# Designing a minibinder against an HxlR family transcriptional regulator

The target is an HxlR family transcriptional regulator from Micrococcaceae.

Target sequence: MTQSPQLSFDTSVDGCPSRSVLRHATDRWTPHIVPVLANGPLRFTQLKKSVAGISSKVLTETLRSLQRDGLVSRHVDAAQMPVRVDYELTDLGRTLILPLGALRTWAETYAGDVLASRERFDTAHDSV

Starting binder: SREEKAREYFRKLLEIFDEYVRENGEEVIFLYDEFLELYSYMQYFATTGDAESLLKFIEDLEDALKDEDEALQEFLKKLFNLVKEFVNN

The two are predicted to dock like this:
């Protein structure tokens, strides 16, 4: 749905399309895929190897979502043989490098504190 | 011709893929890019005789997908055996 000509988005507003944009940008695997692509275009198999633990199904689904949002482009270079298919961050996709990097750094820095709190919670609410 | 043989082997590969998809769902559609590249490597071999590039491609694909489930591994084994047969034929 298109808003007024001077579009304004607010993730605190129920139904605002920016909520789904935020959700896709912070998807489980997007923070791992974007940094890998920051270094240049990669083939599917190179991405698969570079993102530890991702399945081919999930990588495919995530890449399609990123393409749909205009964050990643798929390029087929048929000017040479053999043909090469690459994935690359768009200019829009590159705007995610810093915010996702900051979020990943936060997670790496505070994981211990979060896990300790989680353990305390689970112990206090555990019933056999 | 070798190009016609490449098309015949690629058709066989697609038949195995279609059977796999029928049995396991369409979760493996990601292989379409790999099949496009694979076909181009097969044509390149048919034209130039360069089997090393084709075999390297399938080895890299096997390595990238080595942690996938057993059904996919069985499919990839069939795929690779047909490619090797094409190269040796």
């Amino acid at each position: 749905m298109t808003q007024s000509p001077q579009l304004s988005f607010d993730t605190s507003v129920d139904g605002c399309p920016s909520r789904s944009v935020l959700r896709h940008a912070t998807d489980r695997w997007t923070p791992h895929i974007v940094p890998v692509l920051a270094n240049g275009p990669l083939r599917f198999t190179q991405l698969k190897k570079s993102v530890a633990g991702i399945s081919s199904k999930v990588l495919t689904e995530t890449l399609r979502s990123l393409q749909r949002d205009g964050l990643v482009s798929r390029h087929v270079d048929a000017a040479q043989m053999p043909v090469r298919v690459d994935y690359e961050l768009t200019d829009l996709g590159r705007t995610l490098i810093l915010p996702l990097g900051a979020l990943r750094t936060w997670a790496e820095t505070y994981a211990g504190d979060v896990l300790a709190s989680r353990e305390r919670f689970d112990t206090a609410h555990d019933s056999v | 011709s070798r190009e016609e043989k490449a098309r015949e082997y690629f058709r066989k590969l697609l038949e195995i893929f279609d059977e796999y998809v029928r049995e396991n769902g369409e979760e493996v559609i990601f292989l379409y890019d790999e099949f496009l590249e694979l076909y181009s490597y097969m044509q390149y071999f048919a034209t130039t005789g360069d089997a090393e590039s084709l075999l390297k491609f399938i080895e890299d694909l096997e390595d990238a997908l080595k942690d996938e489930d057993e059904a996919l591994q069985e499919f990839l084994k069939k795929l690779f055996n047909l490619v090797k047969e094409f190269v040796n034929n």

Every structure and binding effect described here is computed, and none has been measured.

## Variant 1: L36M, Y44F, A64T

In the starting binder, our first incumbent, Leu36 rests on target Val83, Tyr44 on target Met81 and Pro82, and Ala64 on target Thr45 and Lys49. Would the binder bind better or worse after these changes?

Prediction: Worse, apparently.

Phe44 and Thr64 keep the old contacts, but Met36 only grazes the target. Binder Asp63 and Asp67 lose their salt bridges to target Lys49 and Lys48, perhaps because the branched threonine crowds that patch.

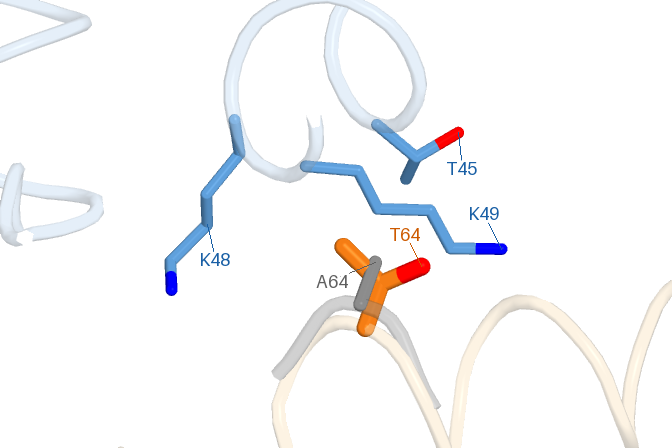
A64T beside target Thr45, Lys48 and Lys49, with the old side chain gray, the new one orange and target residues blue. These views use one predicted model apiece and draw its polar contacts as dashes; the discussion ignores those that don't recur across predictions.

## Variant 2: F30Y, Y32F

Binder Phe30 lies against target Phe44, Ser56 and Thr60, while Tyr32 has no lasting contact. Would swapping the incumbent for this variant improve our hit?

Prediction: No, it's a lateral change.

Tyr30 trades target Phe44 for Lys57, and its backbone hydrogen-bonds to target Thr60. Phe32 brushes target Arg74, and binder Asp67 loses its salt bridge. Gains and losses may cancel.

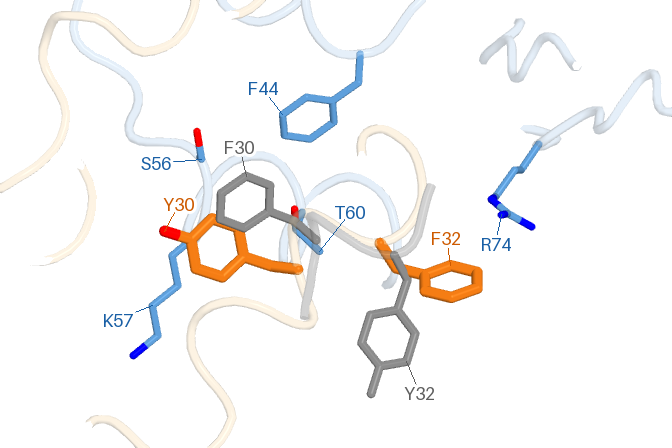
F30Y and Y32F with target Phe44, Ser56, Lys57, Thr60 and Arg74.

## Variant 3: F30K, D33W, Q43L

Binder Phe30 contacts target Phe44, Ser56 and Thr60, and Gln43 grazes target Met81. Binder Asp33 forms a salt bridge with target Arg74 and a hydrogen bond with target Tyr87. If we make these changes, do we lose affinity?

Prediction: Yes, affinity falls sharply.

No reliable bound arrangement emerges. Plausibly, tryptophan cannot replace a small charged partner for the arginine, and lysine at binder position 30 is unwelcome near target Lys57.

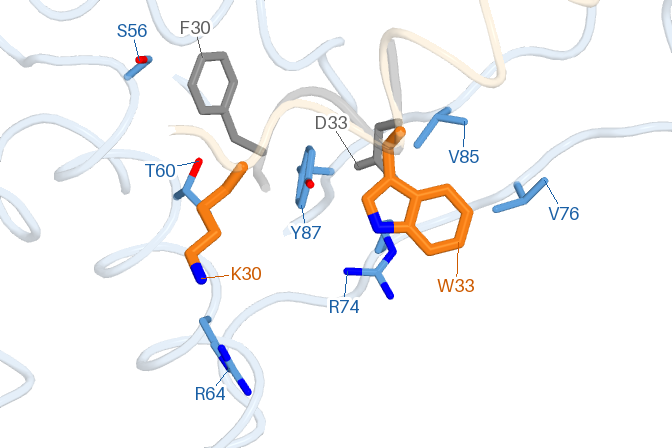
D33W and F30K with target residues including Ser56, Thr60, Arg74 and Tyr87.

## Variant 4: D33S, E34H, D67A

Binder Asp33 pairs with target Arg74, and Asp67 with target Lys48. Binder Glu34 skims target Phe44 and Thr45. What are these changes likely to do to binding?

Prediction: Likely diminish it.

The binder's placement is uncertain. All three changes remove negative charge facing a surface rich in arginine and lysine, which may explain the result.

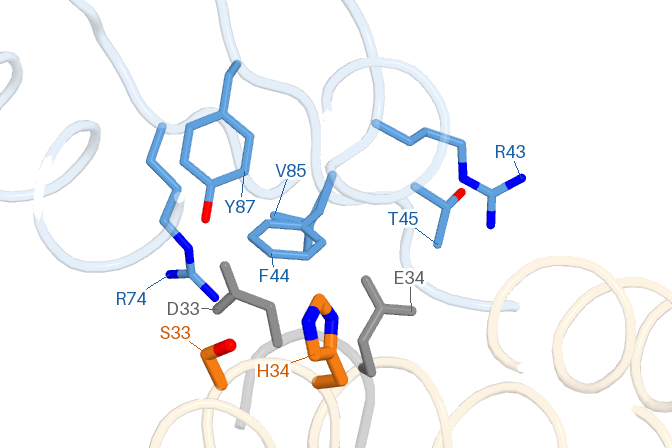
D33S and E34H with target residues including Phe44, Thr45, Arg74 and Tyr87.

## Variant 5: F30Y, L61M

Binder Phe30 sits against target Phe44, Ser56 and Thr60, and Leu61 lightly touches target Thr45. Judge this variant: does binding drop?

Prediction: No, it climbs, and this becomes the incumbent.

Tyr30 contacts target Ser56, Lys57 and Thr60, with a backbone hydrogen bond to the last. Met61 remains marginal, while binder Glu26 gains a salt bridge to target Lys57. Since F30Y brought no gain in variant 2, tyrosine alone cannot be credited.

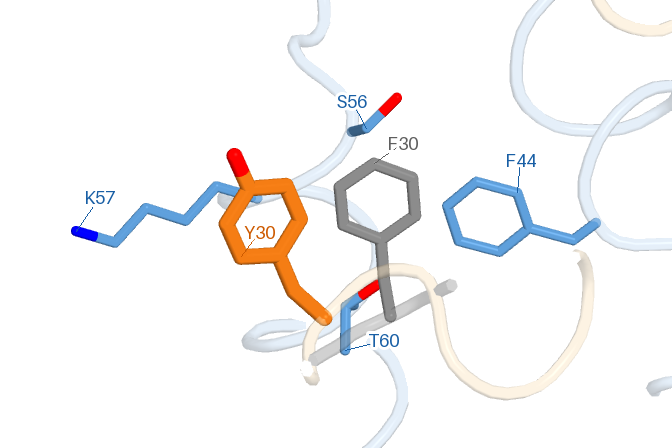
F30Y with target Phe44, Ser56, Lys57 and Thr60.

## Variant 6: L36V, A64V, E68D

Binder Leu36 rests on target Val83, and Ala64 on target Thr45 and Lys49. Binder Glu68 pairs with target Lys48 and hydrogen-bonds to target Ser56. Are these changes neutral for binding?

Prediction: No, they are strongly detrimental.

Asp68 keeps those polar bonds and Val64 adds contact with target Lys48, but Val36 hardly reaches target Val83. Binder Glu26 and Tyr30 lose their bonds to target Lys57 and Thr60. A shorter acid and a bulkier position 64 may shift the binder.

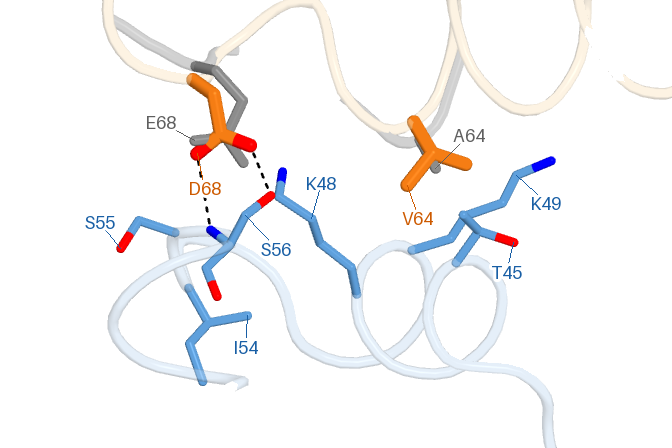
E68D and A64V with target residues including Thr45, Lys48, Lys49 and Ser56.

## Variant 7: E34P

Glu34, in the binder's first helix, lies against target Phe44. Would the binder bind better or worse after E34P?

Prediction: Better, so Pro34 joins the incumbent.

Proline keeps that contact, though binder Leu36 and Ser40 loosen from target Val83 and Met81. Proline usually disrupts helices, but here its compact nonpolar ring may suit the aromatic neighbor better than a charged side chain does.

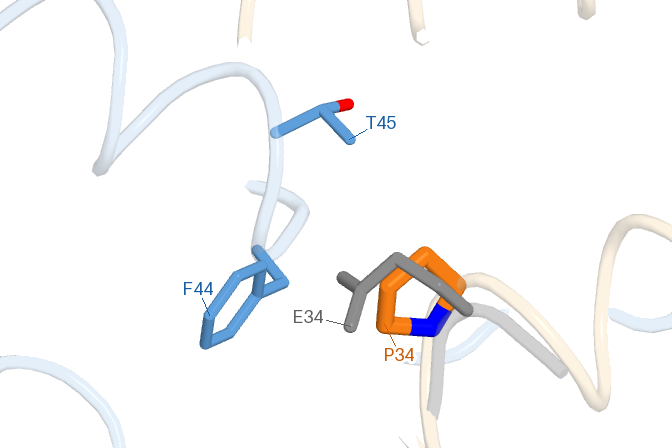
E34P with target Phe44 and Thr45.

## Variant 8: Q43Y

Binder Gln43 only brushes target Met81. Would swapping the incumbent for Q43Y improve our hit?

Prediction: No, it's a sideways move, and Gln43 stays.

Tyr43 settles against the methionine. Aromatic rings generally suit methionine, but this added contact seems to contribute little.

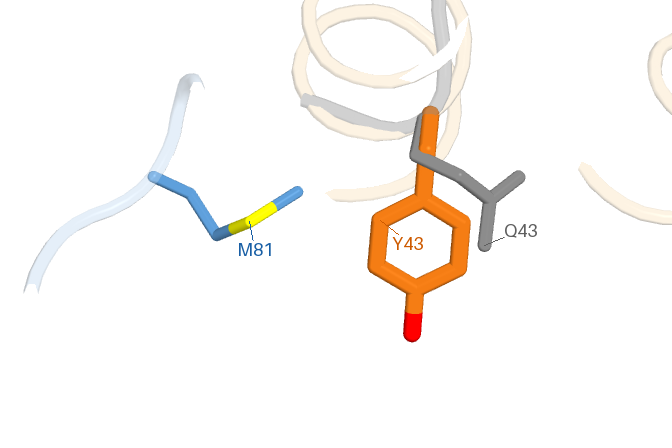
Q43Y with target Met81.

## Variant 9: L31F, D63T, A64D

Binder Leu31 lies against target Phe44 and Ser56, Asp63 pairs with target Lys49, and Ala64 nestles by target Thr45 and Lys49. If we make these changes, do we lose affinity?

Prediction: Yes, it falls a long way.

Phe31 loses target Phe44, Thr63 cannot form the salt bridge, and Asp64 retains only a backbone hydrogen bond to target Lys48. Moving the acid along by one residue apparently fails to replace what is lost.

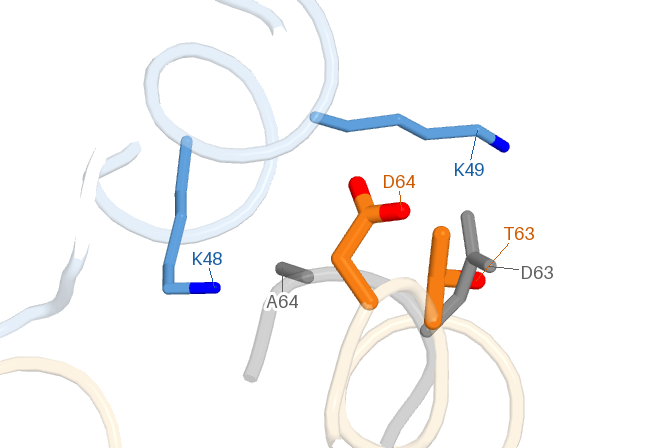
A64D and D63T with target Lys48 and Lys49, the old binder laid onto the new pose.

## Variant 10: D33E, A64V

Binder Asp33 engages target Arg74, Val85 and Tyr87, while Ala64 contacts target Thr45 and Lys49. What are these changes likely to do to binding?

Prediction: Likely diminish it greatly.

The modelled complex is unreliable. Charge is preserved, so size is the suspect: glutamate may overreach, valine may crowd its site, or both.

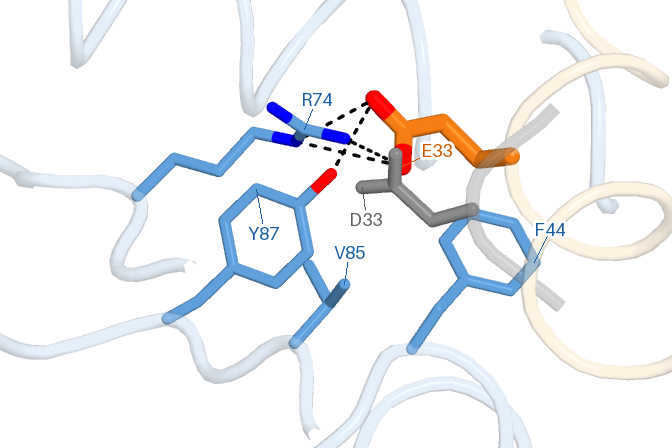
D33E with target Phe44, Arg74, Val85 and Tyr87.

## Variant 11: L31V, L36G

Binder Leu31 contacts target Phe44 and Ser56, and Leu36 now skims target Arg74, Val83 and Val85. Judge this variant: does binding drop?

Prediction: Yes, it drops steeply.

Neither smaller residue holds contact with the target, and binder Glu37 and Leu65 slip from target Arg84 and Lys48. Lost nonpolar contact probably matters, and glycine may also destabilize the helix.

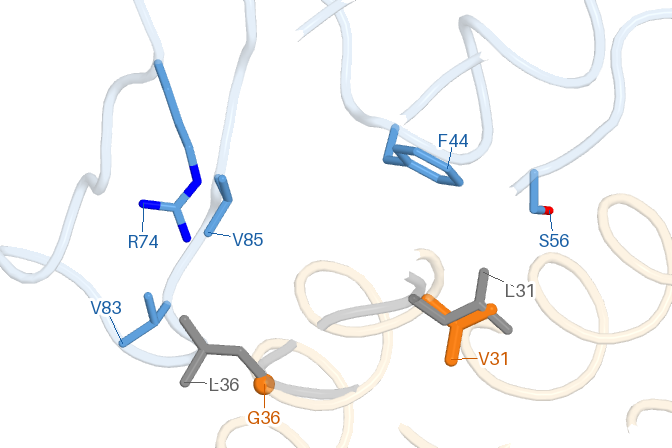
L31V and L36G with target Phe44, Ser56, Arg74, Val83 and Val85.

## Variant 12: L31V, E37Q, Y41D

Binder Leu31 contacts target Phe44 and Ser56. Binder Glu37 pairs with target Arg43 and hydrogen-bonds to the target backbone at Val85, while Tyr41 hydrogen-bonds to the same arginine and touches target Pro82. Are these changes neutral for binding?

Prediction: No, they are very detrimental.

Val31 again falls short, Gln37 bonds to the backbone of target Val83 instead, and Asp41 keeps only target Pro82. Both links to target Arg43 vanish, a likely part of the cost.

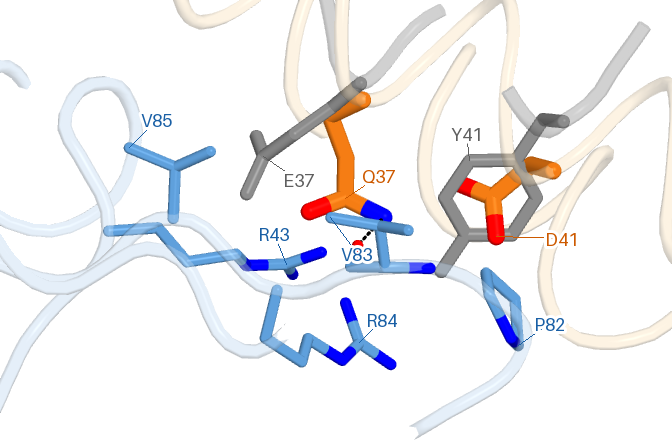
E37Q and Y41D with target Arg43, Pro82, Val83, Arg84 and Val85.

## Variant 13: Y44F, E68L

Binder Tyr44 covers target Met81 and Pro82, and Glu68 bonds to target Lys48 and Ser56. Would the binder bind better or worse after these changes?

Prediction: Much worse, apparently.

No trustworthy docking results. Leucine can make none of glutamate's polar bonds, so it is the likelier cause, though Y44F is not cleared.

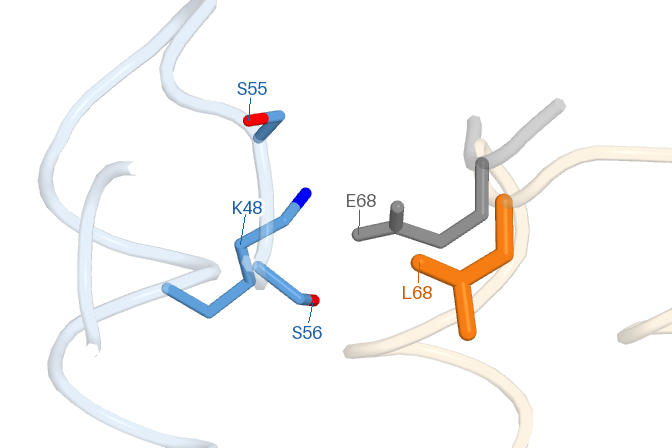
E68L with target Lys48, Ser55 and Ser56.

## Variant 14: D33Y, E37Q

Binder Asp33 and Glu37 form salt bridges with target Arg74 and Arg43, respectively. Would swapping the incumbent for this variant improve our hit?

Prediction: No, a major setback.

The binder finds no convincing position. Both arginines are deprived of these acidic partners, which probably removes important anchoring.

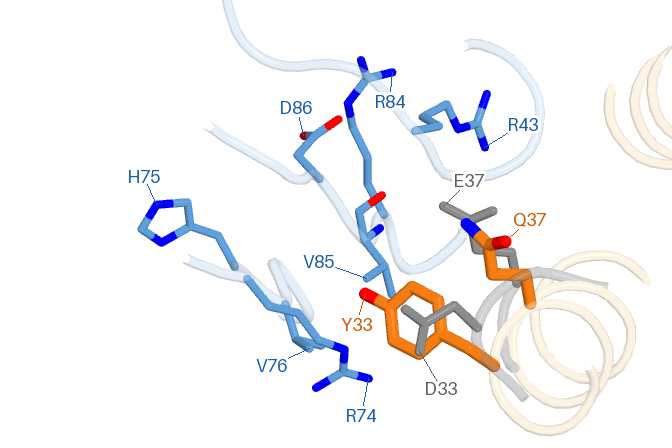
E37Q and D33Y with target residues including Arg43, Arg74 and Val85, the variant laid onto the earlier design's pose.

## Variant 15: Y41W, Y44F

Binder Tyr41 hydrogen-bonds to target Arg43 and touches target Pro82, while Tyr44 covers target Met81 and Pro82. If we make these changes, do we lose affinity?

Prediction: Yes, affinity falls.

Both new rings keep the nonpolar contacts, but Trp41 lacks the bond to the arginine. The missing tyrosine hydroxyls may matter, although neither change is tested alone.

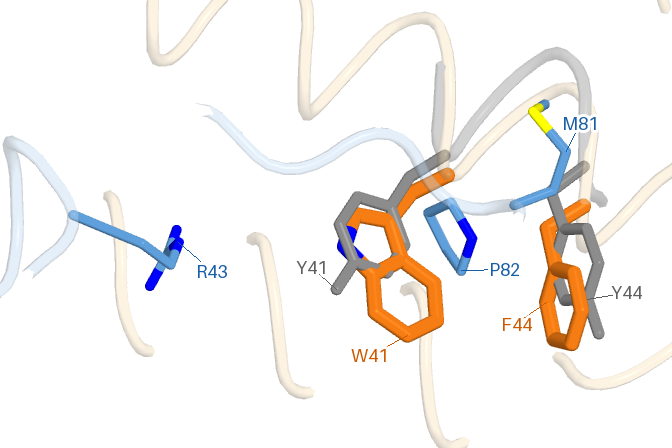
Y44F and Y41W with target Arg43, Met81 and Pro82.

## Variant 16: D60E, D69I, E70D

Binder Asp60, Asp69 and Glu70 make no lasting contact with the target. What are these changes likely to do to binding?

Prediction: Likely enhance it, and all three enter the incumbent.

Glu60, in the second helix, forms a salt bridge with target Arg43 and a hydrogen bond with target Thr45. Ile69 and Asp70 stay out of contact. Glutamate's extra reach is the natural explanation, but its companions could contribute indirectly.

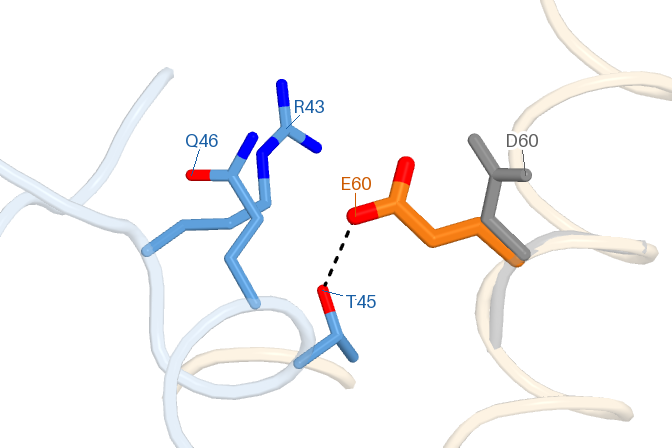
D60E with target Arg43, Thr45 and Gln46.

## Variant 17: Y30F

Binder Tyr30 contacts target Ser56, Lys57 and Thr60. Judge the Y30F variant: does binding drop?

Prediction: No, it holds steady, and the incumbent keeps Tyr30.

Phe30 loses target Ser56 but retains the other contacts, including its backbone hydrogen bond to target Thr60. The hydroxyl seems dispensable.

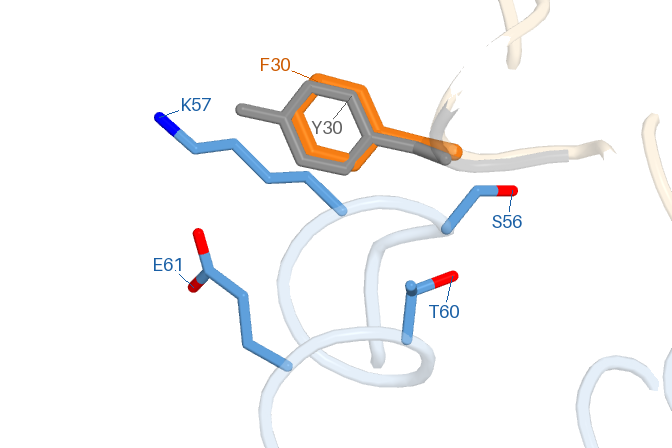
Y30F with target Ser56, Lys57, Thr60 and Glu61.

## Variant 18: F57Y, K77Q

Binder Phe57 leans on target Arg43, while Lys77 has no regular target contact. Are these changes neutral for binding?

Prediction: Yes, neutral, so neither is kept.

Tyr57 meets the same arginine and Gln77 stays clear, while binder Leu65 loses contact with target Lys48. Either ring appears able to sit against the arginine.

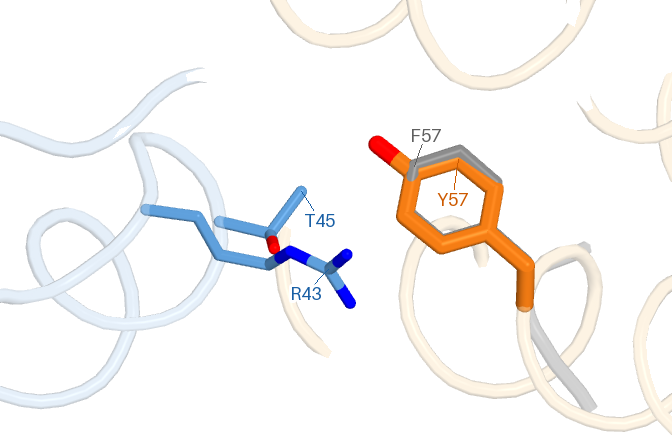
F57Y with target Arg43 and Thr45.

## The final design

The best design is variant 16, carrying F30Y, E34P, D60E, L61M, D69I and E70D. It is predicted to bind far better than the starting binder, with a confidently modelled interface.

Final binder: SREEKAREYFRKLLEIFDEYVRENGEEVIYLYDPFLELYSYMQYFATTGDAESLLKFIEEMEDALKDEIDALQEFLKKLFNLVKEFVNN

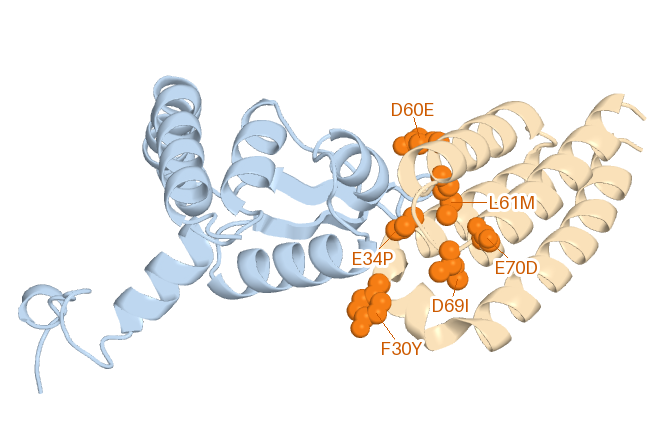
The final complex, with the target pale blue, the binder pale orange and side chains that differ from the start as orange spheres.

## What this target wants

The predictions favor well-placed acids facing the target's basic residues. Binder Asp33 serves target Arg74 and Tyr87, Glu37 and Glu60 share target Arg43, and Asp63 and Asp67 meet target Lys49 and Lys48. Binder Glu68 hydrogen-bonds to target Ser56. Length appears to matter as well as charge, with aspartate favored at binder position 33 and glutamate at 60 and 68.

They also favor closely fitting packing groups on the binder: tyrosine or phenylalanine at 30, Leu31 and Pro34 against target Phe44, and small Ala64 against target Thr45. Binder Tyr41 and Tyr44 cover the target loop around Pro82, while Ser40 hydrogen-bonds to its backbone at Val83.

The predictions disfavor replacing binder Asp33, neutralizing the interface acids, enlarging Ala64, or swapping out Leu31, Leu36, Tyr41 or Tyr44. These warnings come from combined changes, so each position's share of the predicted loss remains an inference.